The target is a DUF4397 domain-containing protein from the Bacteroidota/Chlorobiota group.

Target sequence: MANTINVKQCDNELIILAYQGSASFELCRILSGNYNSVNVNINIYPGQFQGTLLLDGINIGLNGNYNIALAPGIYSLIGLCVDWGGPQACAFSLNGVGVSMITTGASIGLFAYTAPVTLTV

Starting binder sequence: RPPPRRRGRARARLLDPNTLELVLELDGETVKAVFPVVDEEEMRSLARFVVKKLFDDDDVELEFE

A model of the two together, with the target as the first chain:
């Protein structure tokens, strides 16, 4: 079963993690700032995890399709949204469904994280 | 402009058998986050992983309650 994460907003840092038991994976880390757009699709296929997809968009807009591998299984998926100061924005979807954000109220640092969603690979 | 250095402390506990509560002192602020877990083993594994990803490893202390 193919899964797609679409990231539409990130200011400044979005970390997406998948976990199951004692196994945890940083699927991607996306960096962006005030003047740069983000429209990224991350496709997750069954396979051996190859390490974090790092997308650095601090000085350039991020657009494109990316593929990552993750071993078959049922994972919990969470996002962590980190601000380095200034505006805060964070939004992504899994399989076309926007993932709900929970704010922490912080004016800097971890300002939001996601409600749990299930990722089946 | 490098990202701000992330320093601080973290405390982790089970709020109930299936919920990790992580209290983070990050960038001069204290925040709480909750994440689903199936048992204490997953709670401990996840707490360590999240802290590792949010903090500079040399400047973080994680305590389990």
């Amino acid at each position: 079963m193919a899964n797609t994460i679409n990231v539409k907003q990130c200011d400044n840092e979005l970390i997406i993690l998948a976990y199951q038991g004692s196994a945890s994976f940083e699927l991607c880390r996306i960096l962006s700032g005030n003047y740069n757009s983000v429209n990224v699709n991350i496709n997750i296929y069954p396979g051996q995890f190859q390490g974090t997809l790092l997308l650095d968009g601090i000085n350039i807009g991020l657009n494109g399709n990316y593929n990552i591998a993750l071993a078959p299984g049922i994972y919990s998926l969470i996002g962590l949204c980190v601000d380095w100061g200034g505006p805060q924005a964070c939004a992504f979807s899994l399989n076309g469904v926007g993932v709900s954000m929970i704010t922490t109220g912080a004016s800097i640092g971890l300002f939001a994280y996601t409600a749990p969603v299930t990722l089946t690979v | 402009r490098p990202p701000p250095r992330r320093r601080g402390r973290a405390r982790a506990r089970l709020l109930d058998p299936n919920t990790l509560e992580l209290v983070l002192e990050l960038d001069g602020e204290t925040v709480k986050a909750v994440f689903p877990v199936v048992d204490e083993e997953e709670m401990r594994s996840l707490a360590r992983f999240v802290v590792k990803k949010l903090f500079d490893d040399d400047d973080v202390e994680l305590e389990f309650e």

All structures and outcomes described here were predicted by computation, and none was measured.

The change F35→Y, in the binder's third strand, was predicted to loosen its hold on the target. The phenylalanine had rested against the target's I78, L80 and Y113, and tyrosine kept I78 and Y113 but lost L80. Its hydroxyl was probably a poor match for this largely hydrophobic patch, so F35 stayed.

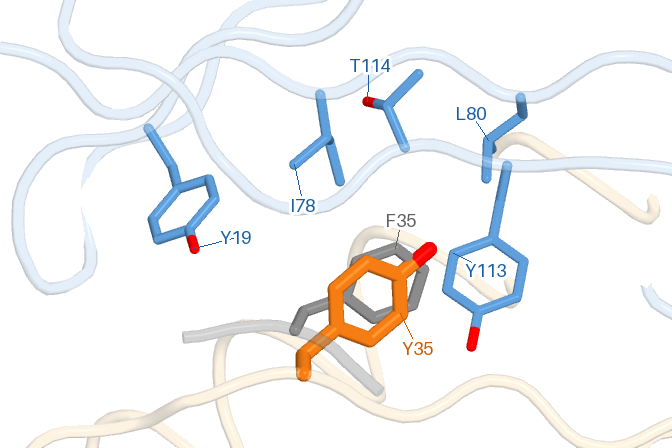
F35→Y is shown near the target's I78, L80 and Y113, with the old side chain in gray, the new one in orange and target residues in blue. The close-ups each come from a single predicted structure, whose polar contacts are dashed; some don't hold up in repeat predictions, and the text doesn't count them.

Mutant A33→I behaved in the model as an improved binder. On the same strand, alanine had touched only the target's Y113, whereas isoleucine also reached L110, although the binder's F35 lost contact with L80. A branched hydrophobic side chain plausibly filled the space better and suited the strand. This mutant became the parent, the design on which further changes were made.

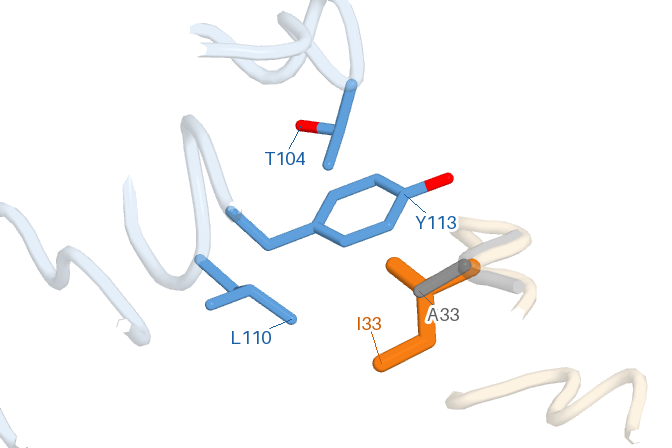
A33→I is shown with the target's T104, L110 and Y113.

Carrying E42→R, the binder was predicted to be far weaker than the parent. This helix glutamate had lain against the target's Y19 and G21 and hydrogen-bonded to the G21 backbone. Arginine stayed near both but lost the bond, and the binder's P36 and S45 lost their bonds to the target's Y19 and S22. The longer, positive side chain apparently unsettled this whole polar network.

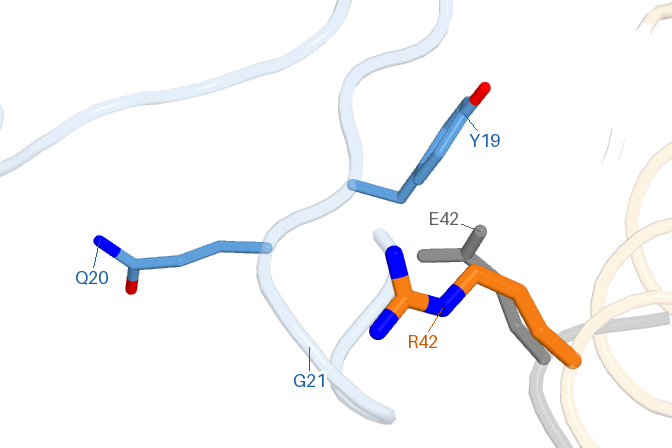
E42→R is shown with the target's Y19, Q20 and G21.

Together, P3→D, E29→A, V31→A and E42→D left the predicted hold much looser. D3 gained a hydrogen bond to the target's W84, but A29 lost one to S107, and A31 traded T104 for L110 and Y113. The shorter D42 left the target's Y19 and bonded to the backbone of S22 instead of G21. The binder's V34 also lost its backbone bond to Y113. The third strand seemed to sit differently, but no single change could be blamed.

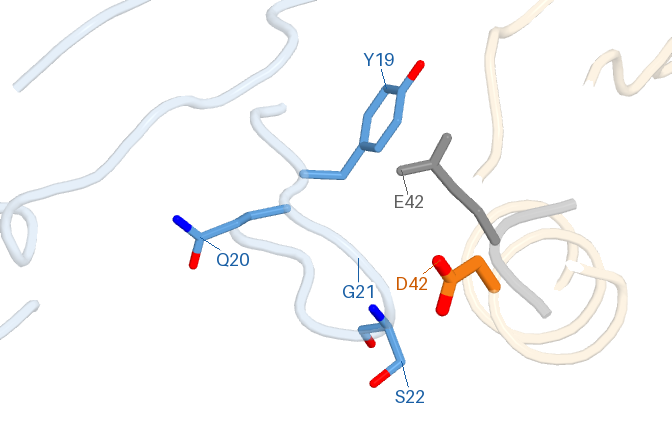
E42→D is shown with the target's Y19, G21 and S22.

The mutant with L24→Q, E29→L, E41→L and L54→W was modelled as a severely compromised binder. It could not be placed reliably on the target, so its contacts were unknown. In the parent, L54 had nestled against the target's L80 and L110, L24 had grazed L110, E29 had bonded to S107, and E41 had touched S22. Bulky tryptophan and polar glutamine may have disrupted the hydrophobic patch, though neither was tested alone.

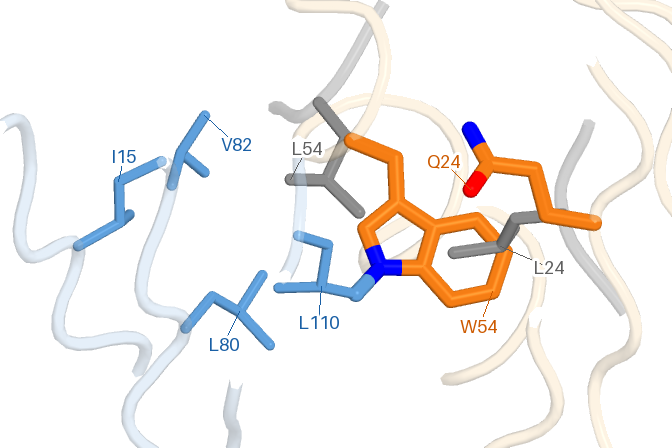
L54→W and L24→Q are shown with the target's I15, L80, V82 and L110.

With V34→M, the binder was predicted to be about as strong as the parent. Both residues hydrogen-bonded to the target's Y113 through their own backbone, which probably explained why the side chain mattered little. V34 was retained.

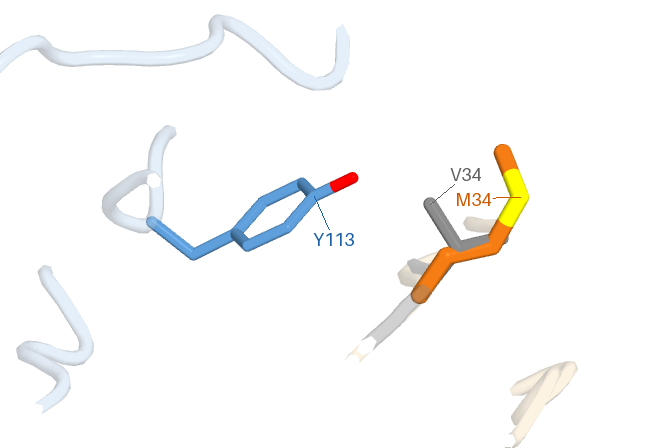
V34→M is shown with the target's Y113.

The combination of P3→R, D27→L, F49→V and K53→R tightened the predicted hold. In a binder loop, L27 settled against the target's I108, which aspartate had only brushed. In the helix, the smaller V49 gave up the target's E26 but kept L17, S24 and F25. R53 preserved the salt bridge to E26 and added contact with L17, as did the binder's V50, while S45 gained a hydrogen bond to the target's S24. R3 remained against the target's W84, though near the like-charged R29. Better hydrophobic contact was a plausible cause, but this comparison could not divide the credit. All four changes passed into the new parent.

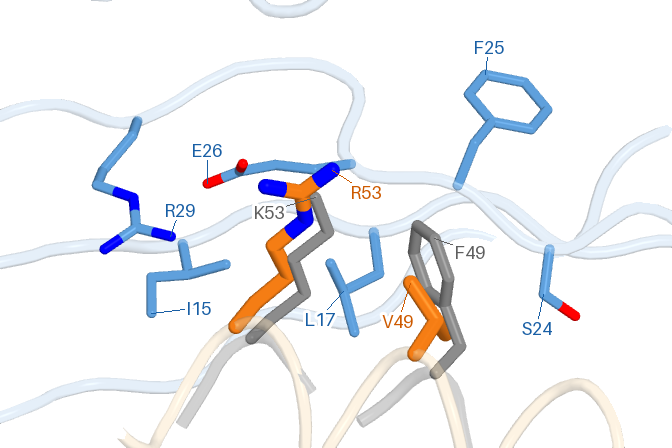
K53→R and F49→V are shown with the target's L17, S24, F25, E26 and R29.

Mutant I33→Y came out of the prediction as a badly compromised binder. Tyrosine kept the target's L110 and Y113 and added T104, while the binder's V31 lost L110. The large, polar-tipped ring probably crowded a space suited to a compact side chain, so touching more of the target did not help.

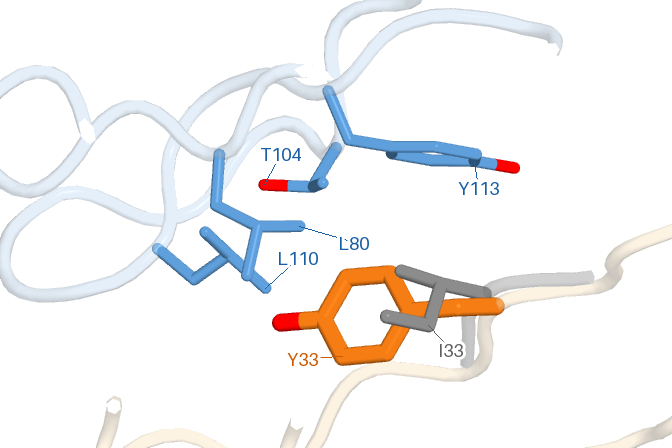
I33→Y is shown with the target's T104, L110 and Y113.

Bearing E29→H, E42→K, V49→P and R53→E, the binder was expected to be much weaker, and it moved to a different position on the target. H29 left the target's A106–I108 loop for L17, Y19, S24 and F25. K42 lost the bond to G21, P49 made no lasting contact, and E53 lost the salt bridge to E26. Proline tends to break helices, and both charge reversals removed polar anchors, so several causes were possible.

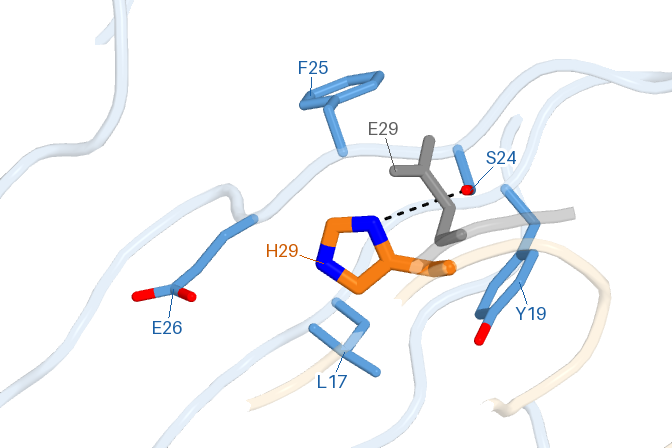
E29→H is shown with the target's L17, Y19, S24 and F25, with the old binder laid onto the new pose.

R1→H left the predicted hold about as it was. At the binder's N-terminus, both side chains only skimmed the target's W84 and G85, so there was probably little to lose. The parent was kept.

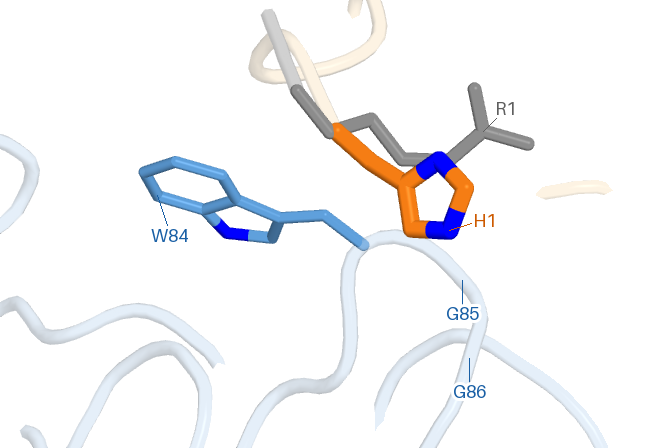
R1→H is shown with the target's W84, G85 and G86.

Mutant V31→I was computed to be equivalent to the parent. Both strand residues lay against the target's T104 and L110. Elsewhere, the binder's R6 gained contact with V82 and its E29 lost I108. The extra carbon seemed to fit without adding anything, and V31 stayed.

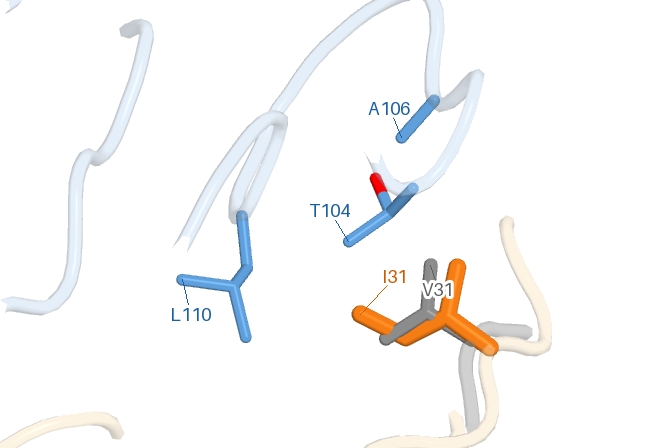
V31→I is shown with the target's T104, A106 and L110.

Carrying P2→N, R6→K, F35→A and V49→Q, the binder was predicted to be weaker than the parent. N2 remained at the fringe of the target's W84, K6 kept the salt bridge to E13, and Q49 kept its neighbors while adding a bond to the S24 backbone. A35, however, lost the target's Y113 and scarcely reached I78. Removing the phenyl ring was a likely cost, although the other changes may have contributed.

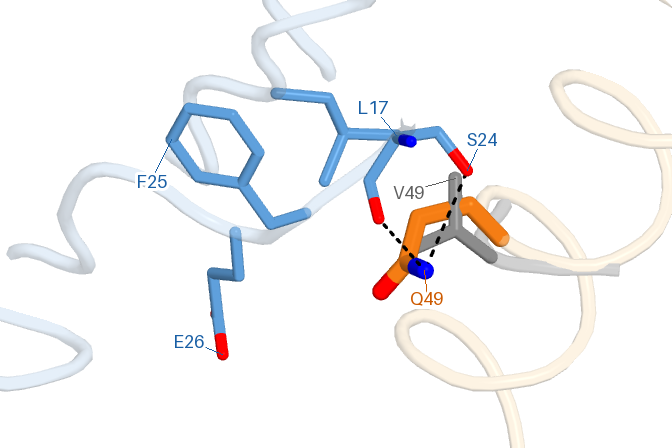
V49→Q is shown with the target's L17, S24, F25 and E26.

E41→R made no clear difference to the modelled hold and was not kept. Either helix residue touched the target's S22 without bonding to it. Unlike neighboring position 42, this one tolerated a charge reversal, probably because no polar bond to the target depended on it.

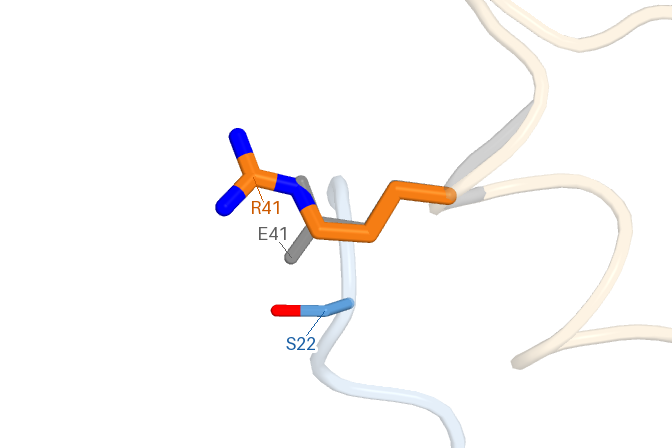
E41→R is shown with the target's S22.

Mutant L27→I performed much like the parent in the prediction. Isoleucine kept the target's I108 and added G109, while the binder's E29 lost its bond to the S107 backbone. Either hydrophobic shape appeared adequate for this loop, and leucine remained.

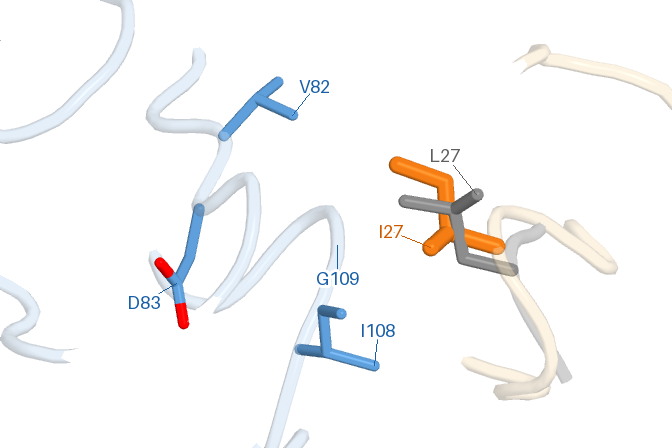
L27→I is shown with the target's I108 and G109.

With I33→V, the binder was expected to be no different in strength from the parent, which was retained. Valine kept the target's Y113 but no longer reached L110. The earlier gain over alanine may therefore have owed more to a compact, branched side chain in the strand than to the L110 contact itself.

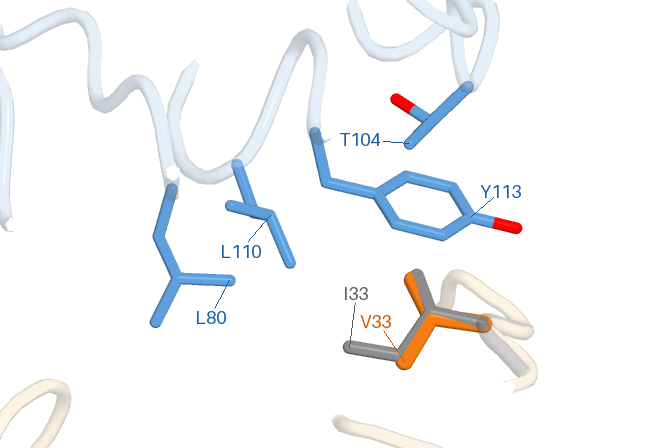
I33→V is shown with the target's L80, T104, L110 and Y113.

R1→K left the computed hold essentially unchanged. Where arginine had hardly engaged the target, lysine formed a salt bridge with D11, hydrogen-bonded to N12 and the G85 backbone, and touched W84. These contacts did not explain the flat result, though bonds from a mobile, water-exposed terminus are often worth little. The change was dropped.

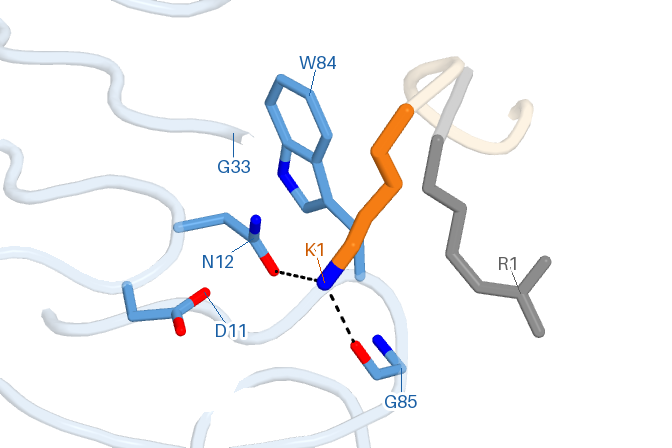
R1→K is shown with the target's D11, N12, W84 and G85.

Mutant L27→D, which restored the starting residue, behaved in the model as a compromised binder. Leucine had rested on the target's I108, whereas aspartate found no stable partner. The binder's E29 also lost I108, and its R6 lost the salt bridge to E13. This isolated reversal suggested that a hydrophobic residue at 27 had contributed to the earlier combined gain.

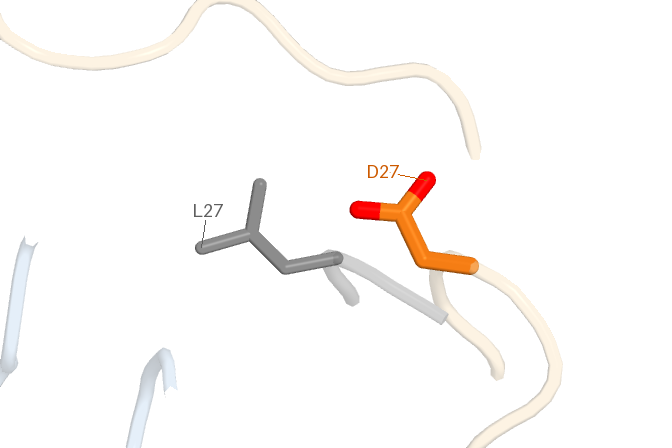
L27→D is shown with the old binder laid onto the new pose and no target residue near enough to be drawn.

Given E29→D, P36→Q, L46→G and V49→I, the binder was predicted to be far weaker, and no trustworthy bound arrangement emerged. In the parent, P36 and L46 had both engaged the target's Y19, with P36 also touching P116. E29 had bonded to S107, and V49 had covered L17, S24 and F25. Glycine removes a hydrophobic side chain and can destabilize a helix, but its share of the loss was unknown.

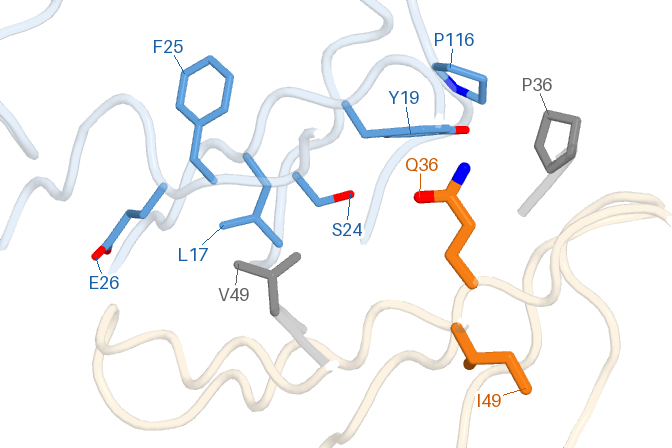
V49→I and P36→Q are shown with the target's L17, Y19, S24, F25 and P116, with the mutant laid onto the parent's pose.

E29→R left the predicted hold about level with the parent's and was not adopted. Arginine lost the bond to the target's S107 backbone but still hydrogen-bonded to S107 and lay along A106 and I108. A long polar side chain seemed to matter more here than the sign of its charge.

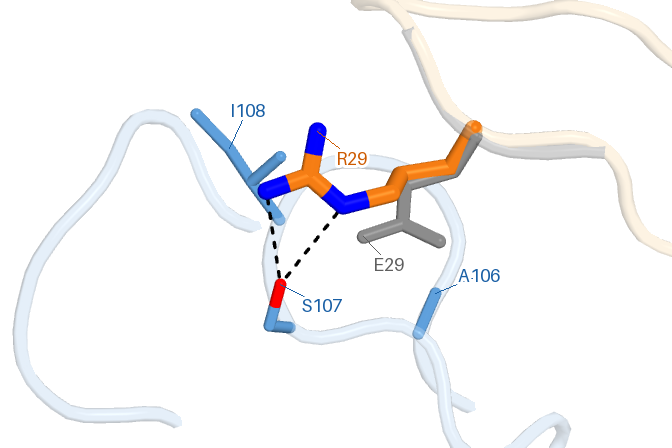
E29→R is shown with the target's A106, S107 and I108.

The best design overall carried A33→I together with P3→R, D27→L, F49→V and K53→R. It was predicted to bind far better than the starting design, with a confidently modelled interface.

Final binder sequence: RPRPRRRGRARARLLDPNTLELVLELLGETVKIVFPVVDEEEMRSLARVVVKRLFDDDDVELEFE

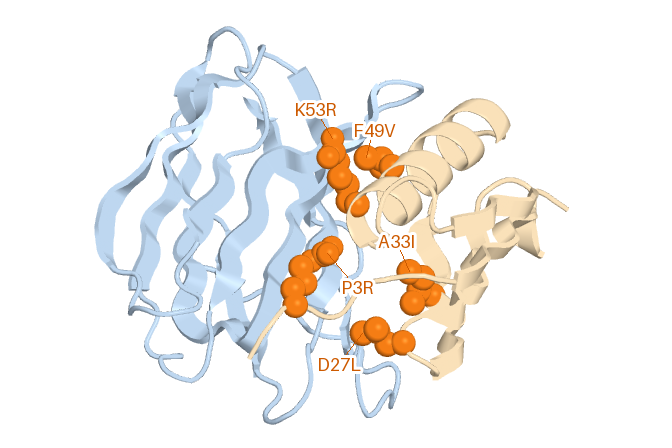
The whole final complex is shown with the target in pale blue, the binder in pale orange and the side chains that differ from the start as orange spheres.

Against this target, the predictions favored well-fitted hydrophobic side chains along the binder's third strand and the loop before it. That meant leucine or isoleucine at 27 for the target's I108, and valine or isoleucine at 31 and 33 for the surface formed by T104, L110 and Y113. Phenylalanine suited 35, against I78 and Y113, while the backbones of binder residues 34 and 36 bonded to Y113 and Y19.

In the helix, the predictions favored glutamate at 42 for the target's G21 backbone. The best design also placed L46 on the target's Y19, V49 and V50 on L17, and L54 on L80 and L110, with S45 bonding to S22 and S24. Positive residues at 53 and 6 paired with the target's E26 and E13, although none of these positions was tested by a single change.

Binder positions 1, 34 and 41 tolerated the substitutions tried, and 29 accepted glutamate or arginine. The predictions disfavored tyrosine at 33 or 35, aspartate at 27 and arginine at 42. Proline or glycine in the helix and tryptophan at 54 also merited caution, though they appeared only alongside other changes.